# A minibinder for a STAS/SEC14 domain-containing protein

The target is a STAS/SEC14 domain-containing protein from Paraglaciecola.

Target sequence: MSRFPTHGSVELDIEENILLVEGCGPWNLESVVEAELEVVPLLKQLSVGPWGALVALRGDPIYVPDAAVFMSKVIREQKMLGRVASALIIEHSATPEFSKRHLGQIYDDAGERYRFFPNKEQAKWWLIQQIIHASR

Starting binder: NLSSSSLMTLTLTNEKTKKIFIIKGNKKDLANLELEVKEGQSEPTEDEIDAIADAIDLVADGKLDEPGQEVVITDEKGKIITRVKFSDSDDDQ

Here is the predicted structure of the unmutated complex.
């Protein structure tokens, strides 16, 4: 039984009704559980209305299987707290099409509305429109 | 944030519903583009927001950048679903 080192990182911030996520994969379960613990205090601020996630991912943006199942569960729970959409940017991936399918499966399993973008500016515009749409 | 020479207007027509969306702002600041919905029209649907995002992608890629340029967005069968007109400023009032 071997233990894989966890070099996956996640940085979190808030901008109004947007959870800003910066991640460098790959991620194991331990790293995603730690990130979830960090998001919990932010949810009080976000949960006052509809909100969305702006997610910029680097490295090999792949979750190992148990981490992927956990992420889908977390997103499903956050949708009960007003999460309406995710806008994703994949930066510097050697296998961007595989990464998009992998991440897409996680979001599909969570019932999340999502879209991939080449940069944060285009992602943010779309995400703001999703939040506005959900507010009506 | 620079000069008025970076200002643009995109006019999108949904070919099915004939709804019109106007996107205005600085092409150097795509996150802050303003969406205008014509008075009396319903708010954009999620699919219409996606179509607008496609048009913004064309601007960002340099594929929609000449004054008066028009492009069409089609479905997988080639049917036109959205018409997009680019303007870099509104010099006609």
């Amino acid at each position: 039984m071997s233990r894989f080192p966890t070099h996956g990182s996640v940085e979190l911030d808030i901008e109004e009704n947007i959870l800003l996520v910066e991640g460098c994969g790959p991620w194991n379960l331990e790293s995603v559980v730690e990130a979830e613990l960090e998001v919990v205090p932010l949810l009080k601020q976000l949960s006052v209305g509809p909100w969305g996630a702006l997610v910029a991912l680097r490295g090999d943006p792949i979750y190992v299987p148990d981490a992927a199942v956990f992420m889908s569960k977390v997103i499903r729970e956050q949708k009960m707290l007003g999460r309406v959409a995710s806008a994703l940017i994949i930066e510097h991936s050697a296998t961007p099409e595989f990464s998009k399918r992998h991440l897409g499966q996680i979001y599909d399993d969570a019932g999340e509305r999502y879209r991939f973008f080449p940069n944060k500016e285009q992602a943010k515009w779309w995400l703001i429109q999703q939040i506005i749409h959900a507010s009506r | 944030n620079l000069s008025s020479s970076s200002l643009m207007t995109l006019t999108l027509t949904n070919e099915k519903t004939k709804k019109i969306f106007i996107i205005k702002g600085n092409k150097k600041d795509l996150a802050n583009l303003e969406l205008e919905v014509k008075e009396g029209q319903s708010e954009p649907t999620e699919d219409e927001i996606d179509a607008i995002a496609d048009a913004i992608d064309l601007v960002a890629d340099g594929k929609l950048d000449e004054p008066g340029q028009e492009v069409v967005i089609t479905d997988e069968k080639g049917k036109i679903i959205t018409r997009v007109k680019f303007s870099d400023s509104d010099d006609d009032q």

All structures and binding outcomes described here are computational predictions, not measurements.

## The binder surface around target W125

Round 1 makes the replacement L35->Y in the third strand of the starting binder, which serves as the first reference. The leucine only grazes target W125 and Q129. The change is expected to hurt binding and is dropped. Tyrosine brushes the same residues and target R136, while binder P44 gains a backbone hydrogen bond to R136 and binder A60 settles against target Q122. These added contacts do not explain the loss.

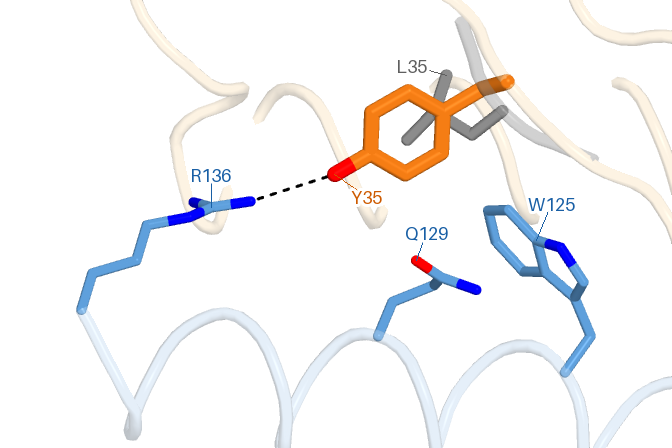
L35->Y near target W125, Q129 and R136, with the old side chain gray, the new one orange and target residues blue. Each close-up shows one of several predicted models, with close polar atoms joined by dashes; the text follows the consensus of the predictions, so the two can differ.

Round 2 combines E46->L + I52->M in the binder's helix. E46 lies against target R113 and H133, forming a salt bridge and a backbone hydrogen bond with the arginine, and I52 rests on target W125. The pair is predicted to boost binding greatly, and this variant becomes the reference. L46 keeps those contacts except the salt bridge, while M52 stays on W125, now joined by I23 from the binder's second strand. Leucine may suit the nonpolar stem of R113, and flexible methionine may fit the tryptophan ring better, but their contributions cannot be separated.

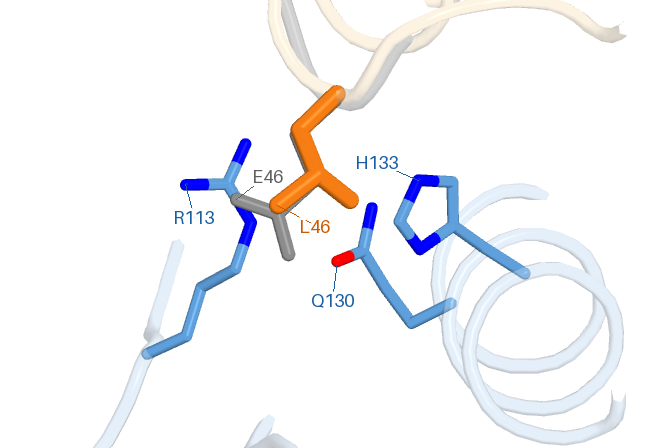
E46->L beside target R113, Q130 and H133.

## The helix and loop facing the target's arginines

Round 3 tries L46->K, at the leucine lying against target R113 and H133. Lysine is predicted to diminish binding sharply, so leucine stays. The variant cannot be placed reliably on the target. Repulsion between the new positive charge and R113 is a plausible cause.

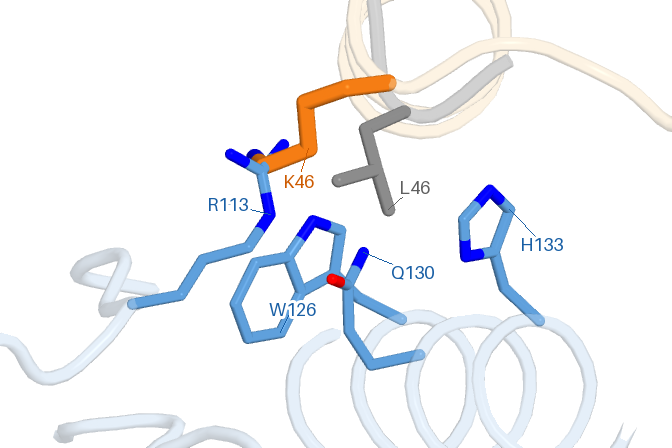
L46->K overlaid on the reference pose, with target R113, W126, Q130 and H133.

Round 4 pairs E43->Q + L46->S. Binder E43, in the loop before the helix, touches target R136 and forms a salt bridge with it, while L46 meets target R113 and H133. This combination is expected to hurt badly and is set aside. The binder docks differently: Q43 touches target E15, K124 and I128 and hydrogen-bonds to the E15 backbone, while S46 hydrogen-bonds to target E16 and N17. Losing the charge pair, the nonpolar contact or both may release the original pose.

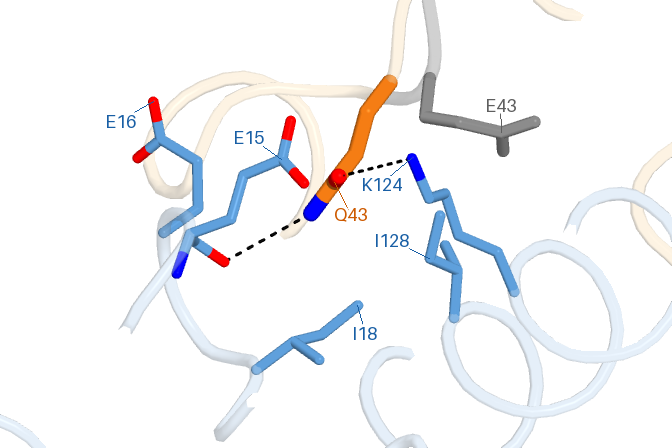
E43->Q with target E15, E16, I18, K124 and I128, the reference overlaid on the variant's pose.

Round 5 introduces D50->W in the helix. The aspartate forms salt bridges with target R113 and R115 and a hydrogen bond with target W126. The replacement is predicted to diminish binding severely, and the reference stands. No dependable bound arrangement emerges, perhaps because a bulky neutral ring crowds the site and cannot balance the arginines.

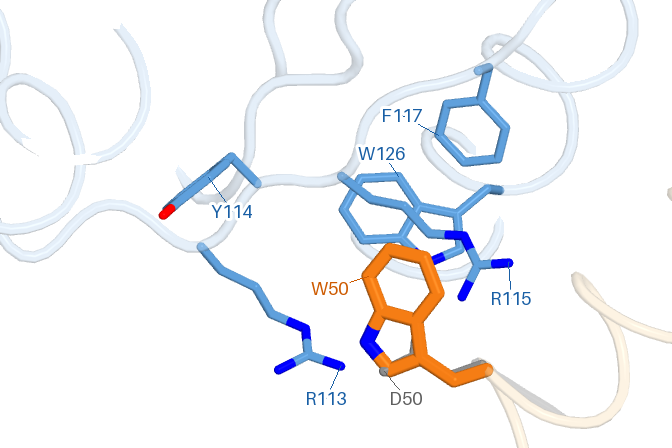
D50->W overlaid on the reference pose, with target R113, Y114, R115, F117 and W126.

Round 6 tests A53->Y, one helical turn along, where alanine sits in light contact with target R115, F117, W125 and W126. Tyrosine is expected to hurt greatly and is not kept. The binder's placement becomes uncertain. With so many neighbors already within reach of a methyl group, there is probably no room for a ring.

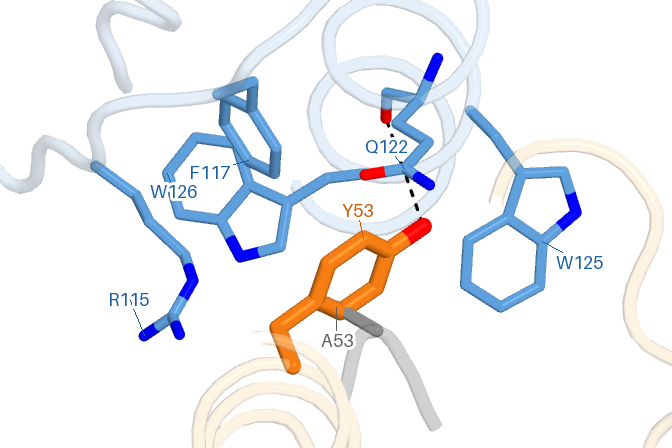
A53->Y among target R115, F117, Q122, W125 and W126.

Round 7 makes D50->L, replacing the aspartate that links target R113, R115 and W126. Predicted binding diminishes steeply, so D50 remains. The variant has no well-defined pose. Leucine is much closer to aspartate in size than tryptophan is, which suggests that lost polar interactions matter even without great bulk.

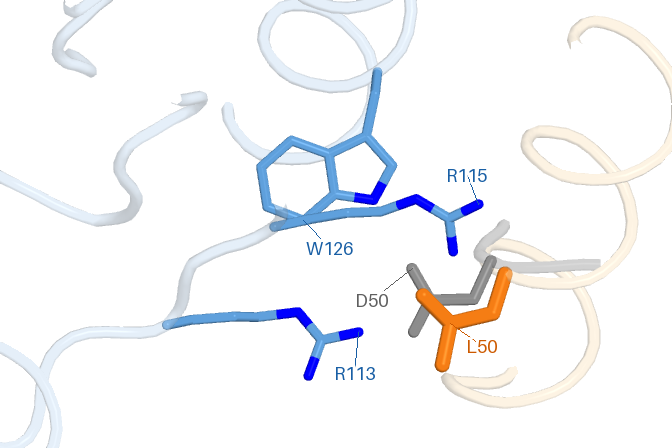
D50->L overlaid on the reference pose, with target R113, R115 and W126.

Round 8 puts a small polar group at the same site with D50->S. This too is expected to hurt severely and is discarded. Again no pose can be trusted. Serine can form hydrogen bonds, but its short, neutral side chain apparently cannot stand in for a carboxylate between two arginines.

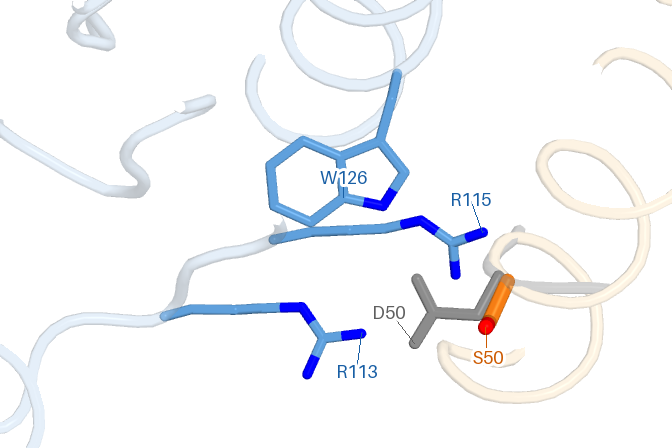
D50->S overlaid on the reference pose, with target R113, R115 and W126.

Round 9 applies L46->R to the leucine beside target R113 and H133. Arginine is predicted to diminish binding, leaving the reference unchanged. The binder adopts another pose, in which R46 forms a salt bridge with target E16. The positive side chain may favor this acidic partner over a place next to R113.

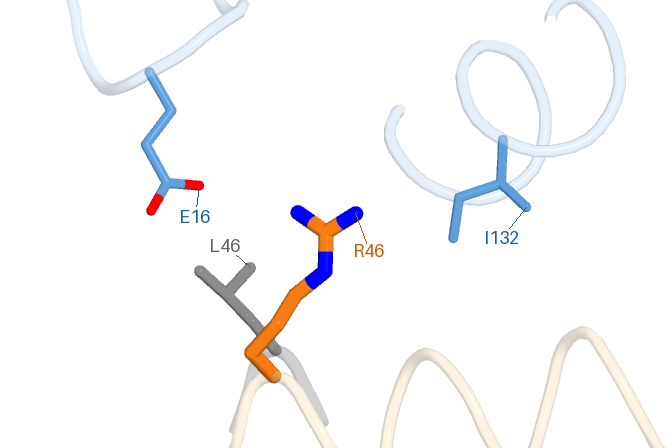
L46->R with target E16 and I132, the reference overlaid on the variant's pose.

## The flanking loops and the far end of the helix

Round 10 joins L33->S + A60->H. Binder loop residue L33 makes a backbone hydrogen bond to target W125, and helical A60 just reaches target Q122. The pair is expected to hurt, though with some doubt, and is not adopted. S33 keeps the backbone bond, while H60 lies against target P118 and Q122 and hydrogen-bonds to target N119. However, binder L46 loses its backbone bond to target R113, so contact at one end of the helix may come at the other end's expense.

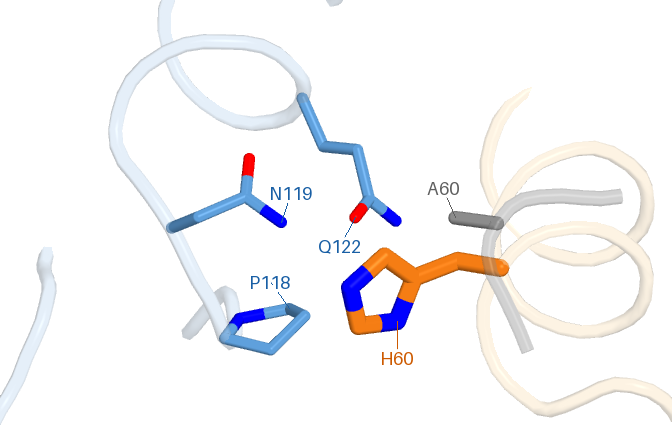
A60->H beside target P118, N119 and Q122.

Round 11 examines E43->Y, at the loop glutamate paired with target R136. The replacement is predicted to diminish binding strongly, and E43 is retained. In a different pose, the tyrosine rests against target E121 and Q122. The acidic side chain may therefore help orient the binder.

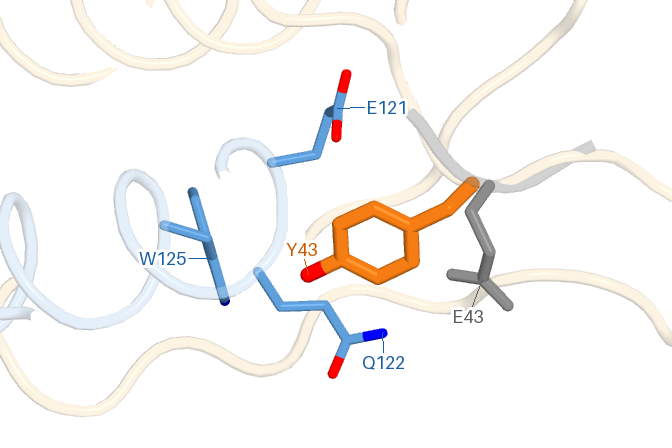
E43->Y with target E121, Q122 and W125, the reference overlaid on the variant's pose.

Round 12 alters the helix with D54->E + I56->Y. D54 forms a salt bridge with target R115, and I56 leans on target W125. Together they are expected to hurt greatly, so neither is kept. Y56 still touches W125, but E54 hardly reaches R115. Binder D50 also loses its bridge to that arginine, although binder A53 gains contact with it. The larger side chains may disturb the charge network, with either or both responsible.

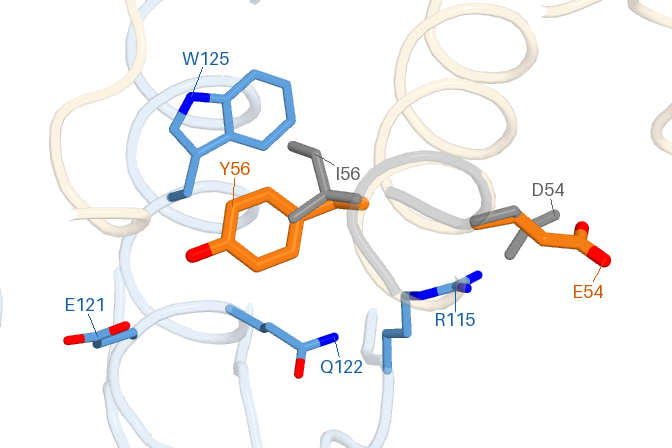
D54->E + I56->Y with target R115, E121, Q122 and W125.

Round 13 makes E43->R + A60->I, changing the partner of target R136 and the alanine that skims target Q122. Binding is predicted to diminish sharply, and the reference holds. The binder shifts, leaving R43 in faint contact with target N119 and I60 with target I132. Charge reversal beside R136 is a likely contributor, though this pairing does not isolate it.

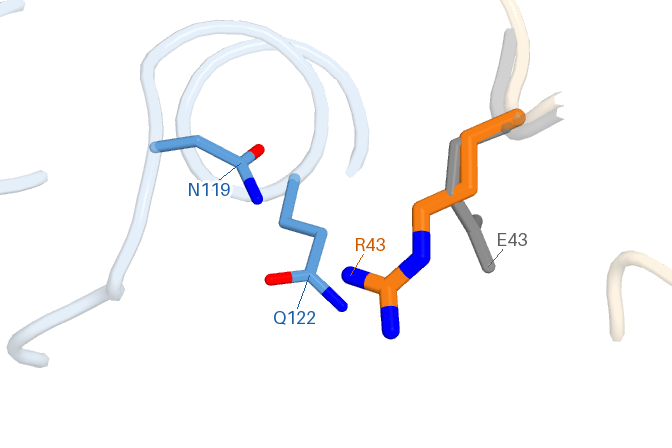
E43->R with target N119 and Q122, the reference overlaid on the variant's pose.

## Along the contact face of the helix

Round 14 tries I49->N, where isoleucine lies against target Q129 and H133. Predicted binding is essentially unchanged, and the reference keeps I49. The pose nevertheless differs, with N49 touching target I128 and making a backbone hydrogen bond to Q129. A similar outcome thus does not show that asparagine does the same job.

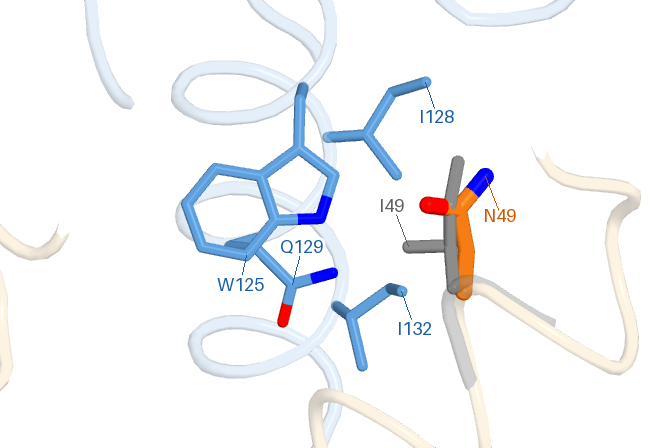
I49->N with target W125, I128, Q129 and I132, the reference overlaid on the variant's pose.

Round 15 tests D50->Q at the aspartate held by target R113, R115 and W126. Glutamine is expected to hurt badly and is rejected. The binder relocates, and Q50 merely brushes target I132 and R136. Like tryptophan, leucine and serine, glutamine lacks the negative charge, the simplest explanation for their shared outcome.

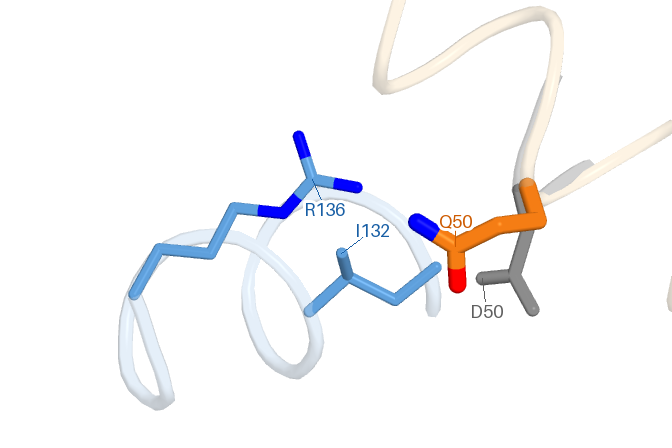
D50->Q with target I132 and R136, the reference overlaid on the variant's pose.

Round 16 makes L46->Q, at the contact with target R113 and H133. This is predicted to diminish binding greatly, so L46 stays. No reliable pose is found. Since glutamine is neutral, repulsion cannot account for every loss here, and leucine's nonpolar surface probably matters in itself.

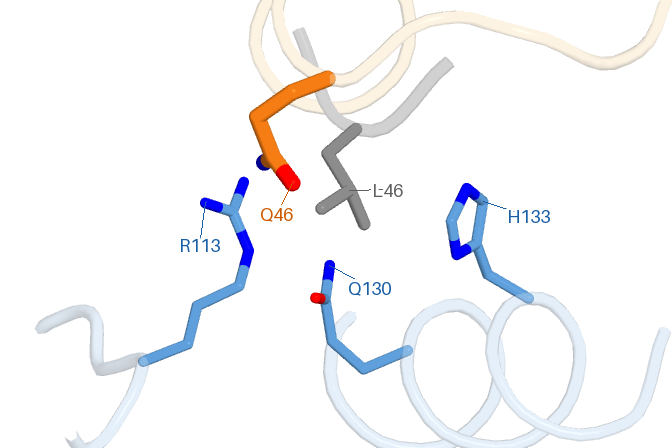
L46->Q overlaid on the reference pose, with target R113, Q130 and H133.

Round 17 introduces D57->N. In the reference, D57 hydrogen-bonds to target Q122 but lacks the salt bridge to target R115 seen in the starting binder. Asparagine is expected to help, and the variant becomes the reference. N57 preserves the Q122 bond, and binder D50 gains a backbone hydrogen bond to R115. The amide may retain the useful interaction while avoiding the cost of an unpaired charge at the interface.

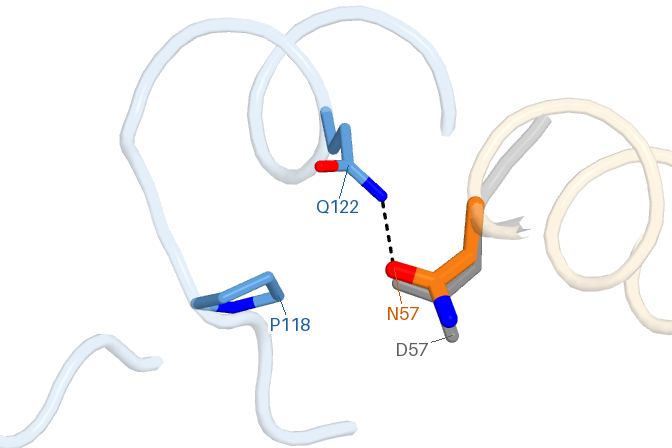
D57->N beside target P118 and Q122.

Round 18 combines L46->E + I49->E. L46 contacts target R113 and H133, and I49 contacts target Q129 and H133. The pair is predicted to diminish binding and is not carried forward. Both glutamates keep those contacts. E46 adds a salt bridge to R113, while E49 adds one to target R136 and hydrogen bonds to target Q130 and H133. Binder P44 and A53 also gain contacts with target H133 and W126, respectively. Yet binder D50 loses both its salt bridge and its backbone bond to target R115. That loss, or the cost of stripping water from the glutamates, may outweigh the gains.

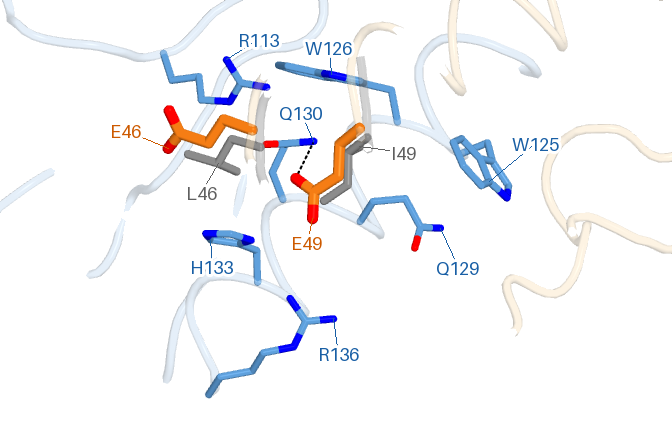
L46->E + I49->E with target R113, W125, W126, Q129, Q130, H133 and R136.

## The interface as a whole

The best design is the round 17 variant, carrying E46->L + I52->M + D57->N. Its interface is modelled with confidence, and it is predicted to bind far better than the starting binder.

Final binder: NLSSSSLMTLTLTNEKTKKIFIIKGNKKDLANLELEVKEGQSEPTLDEIDAMADAINLVADGKLDEPGQEVVITDEKGKIITRVKFSDSDDDQ

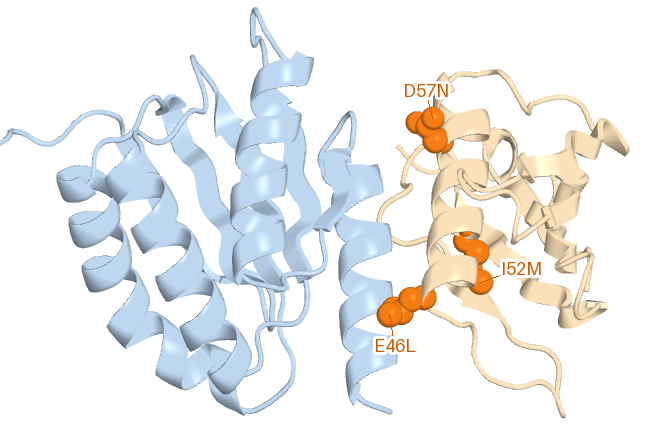
The final complex, with the target pale blue, the binder pale orange and side chains that differ from the start as orange spheres.

The predictions favor a binder helix with an acidic center: D50 engages target R113, R115 and W126, supported by binder D54 at R115. Around it they favor leucine at binder position 46 against target R113 and H133, a small alanine at 53, and a neutral amide at 57 for target Q122. Nonpolar binder residues I23, M52 and I56 cover target W125, which also hydrogen-bonds to the backbone of binder L33. Glutamate is preferred at binder position 43 beside target R136, although the final model shows contact there without a salt bridge. Position 49 accepts asparagine, but with a changed pose.

The predictions argue against removing the charge at binder position 50, placing polar or positive side chains at 46, adding a large ring at 53, or enlarging 54 and 56 together. They also disfavor extra contacts at the rim when these come with a looser hold on target R113 or R115.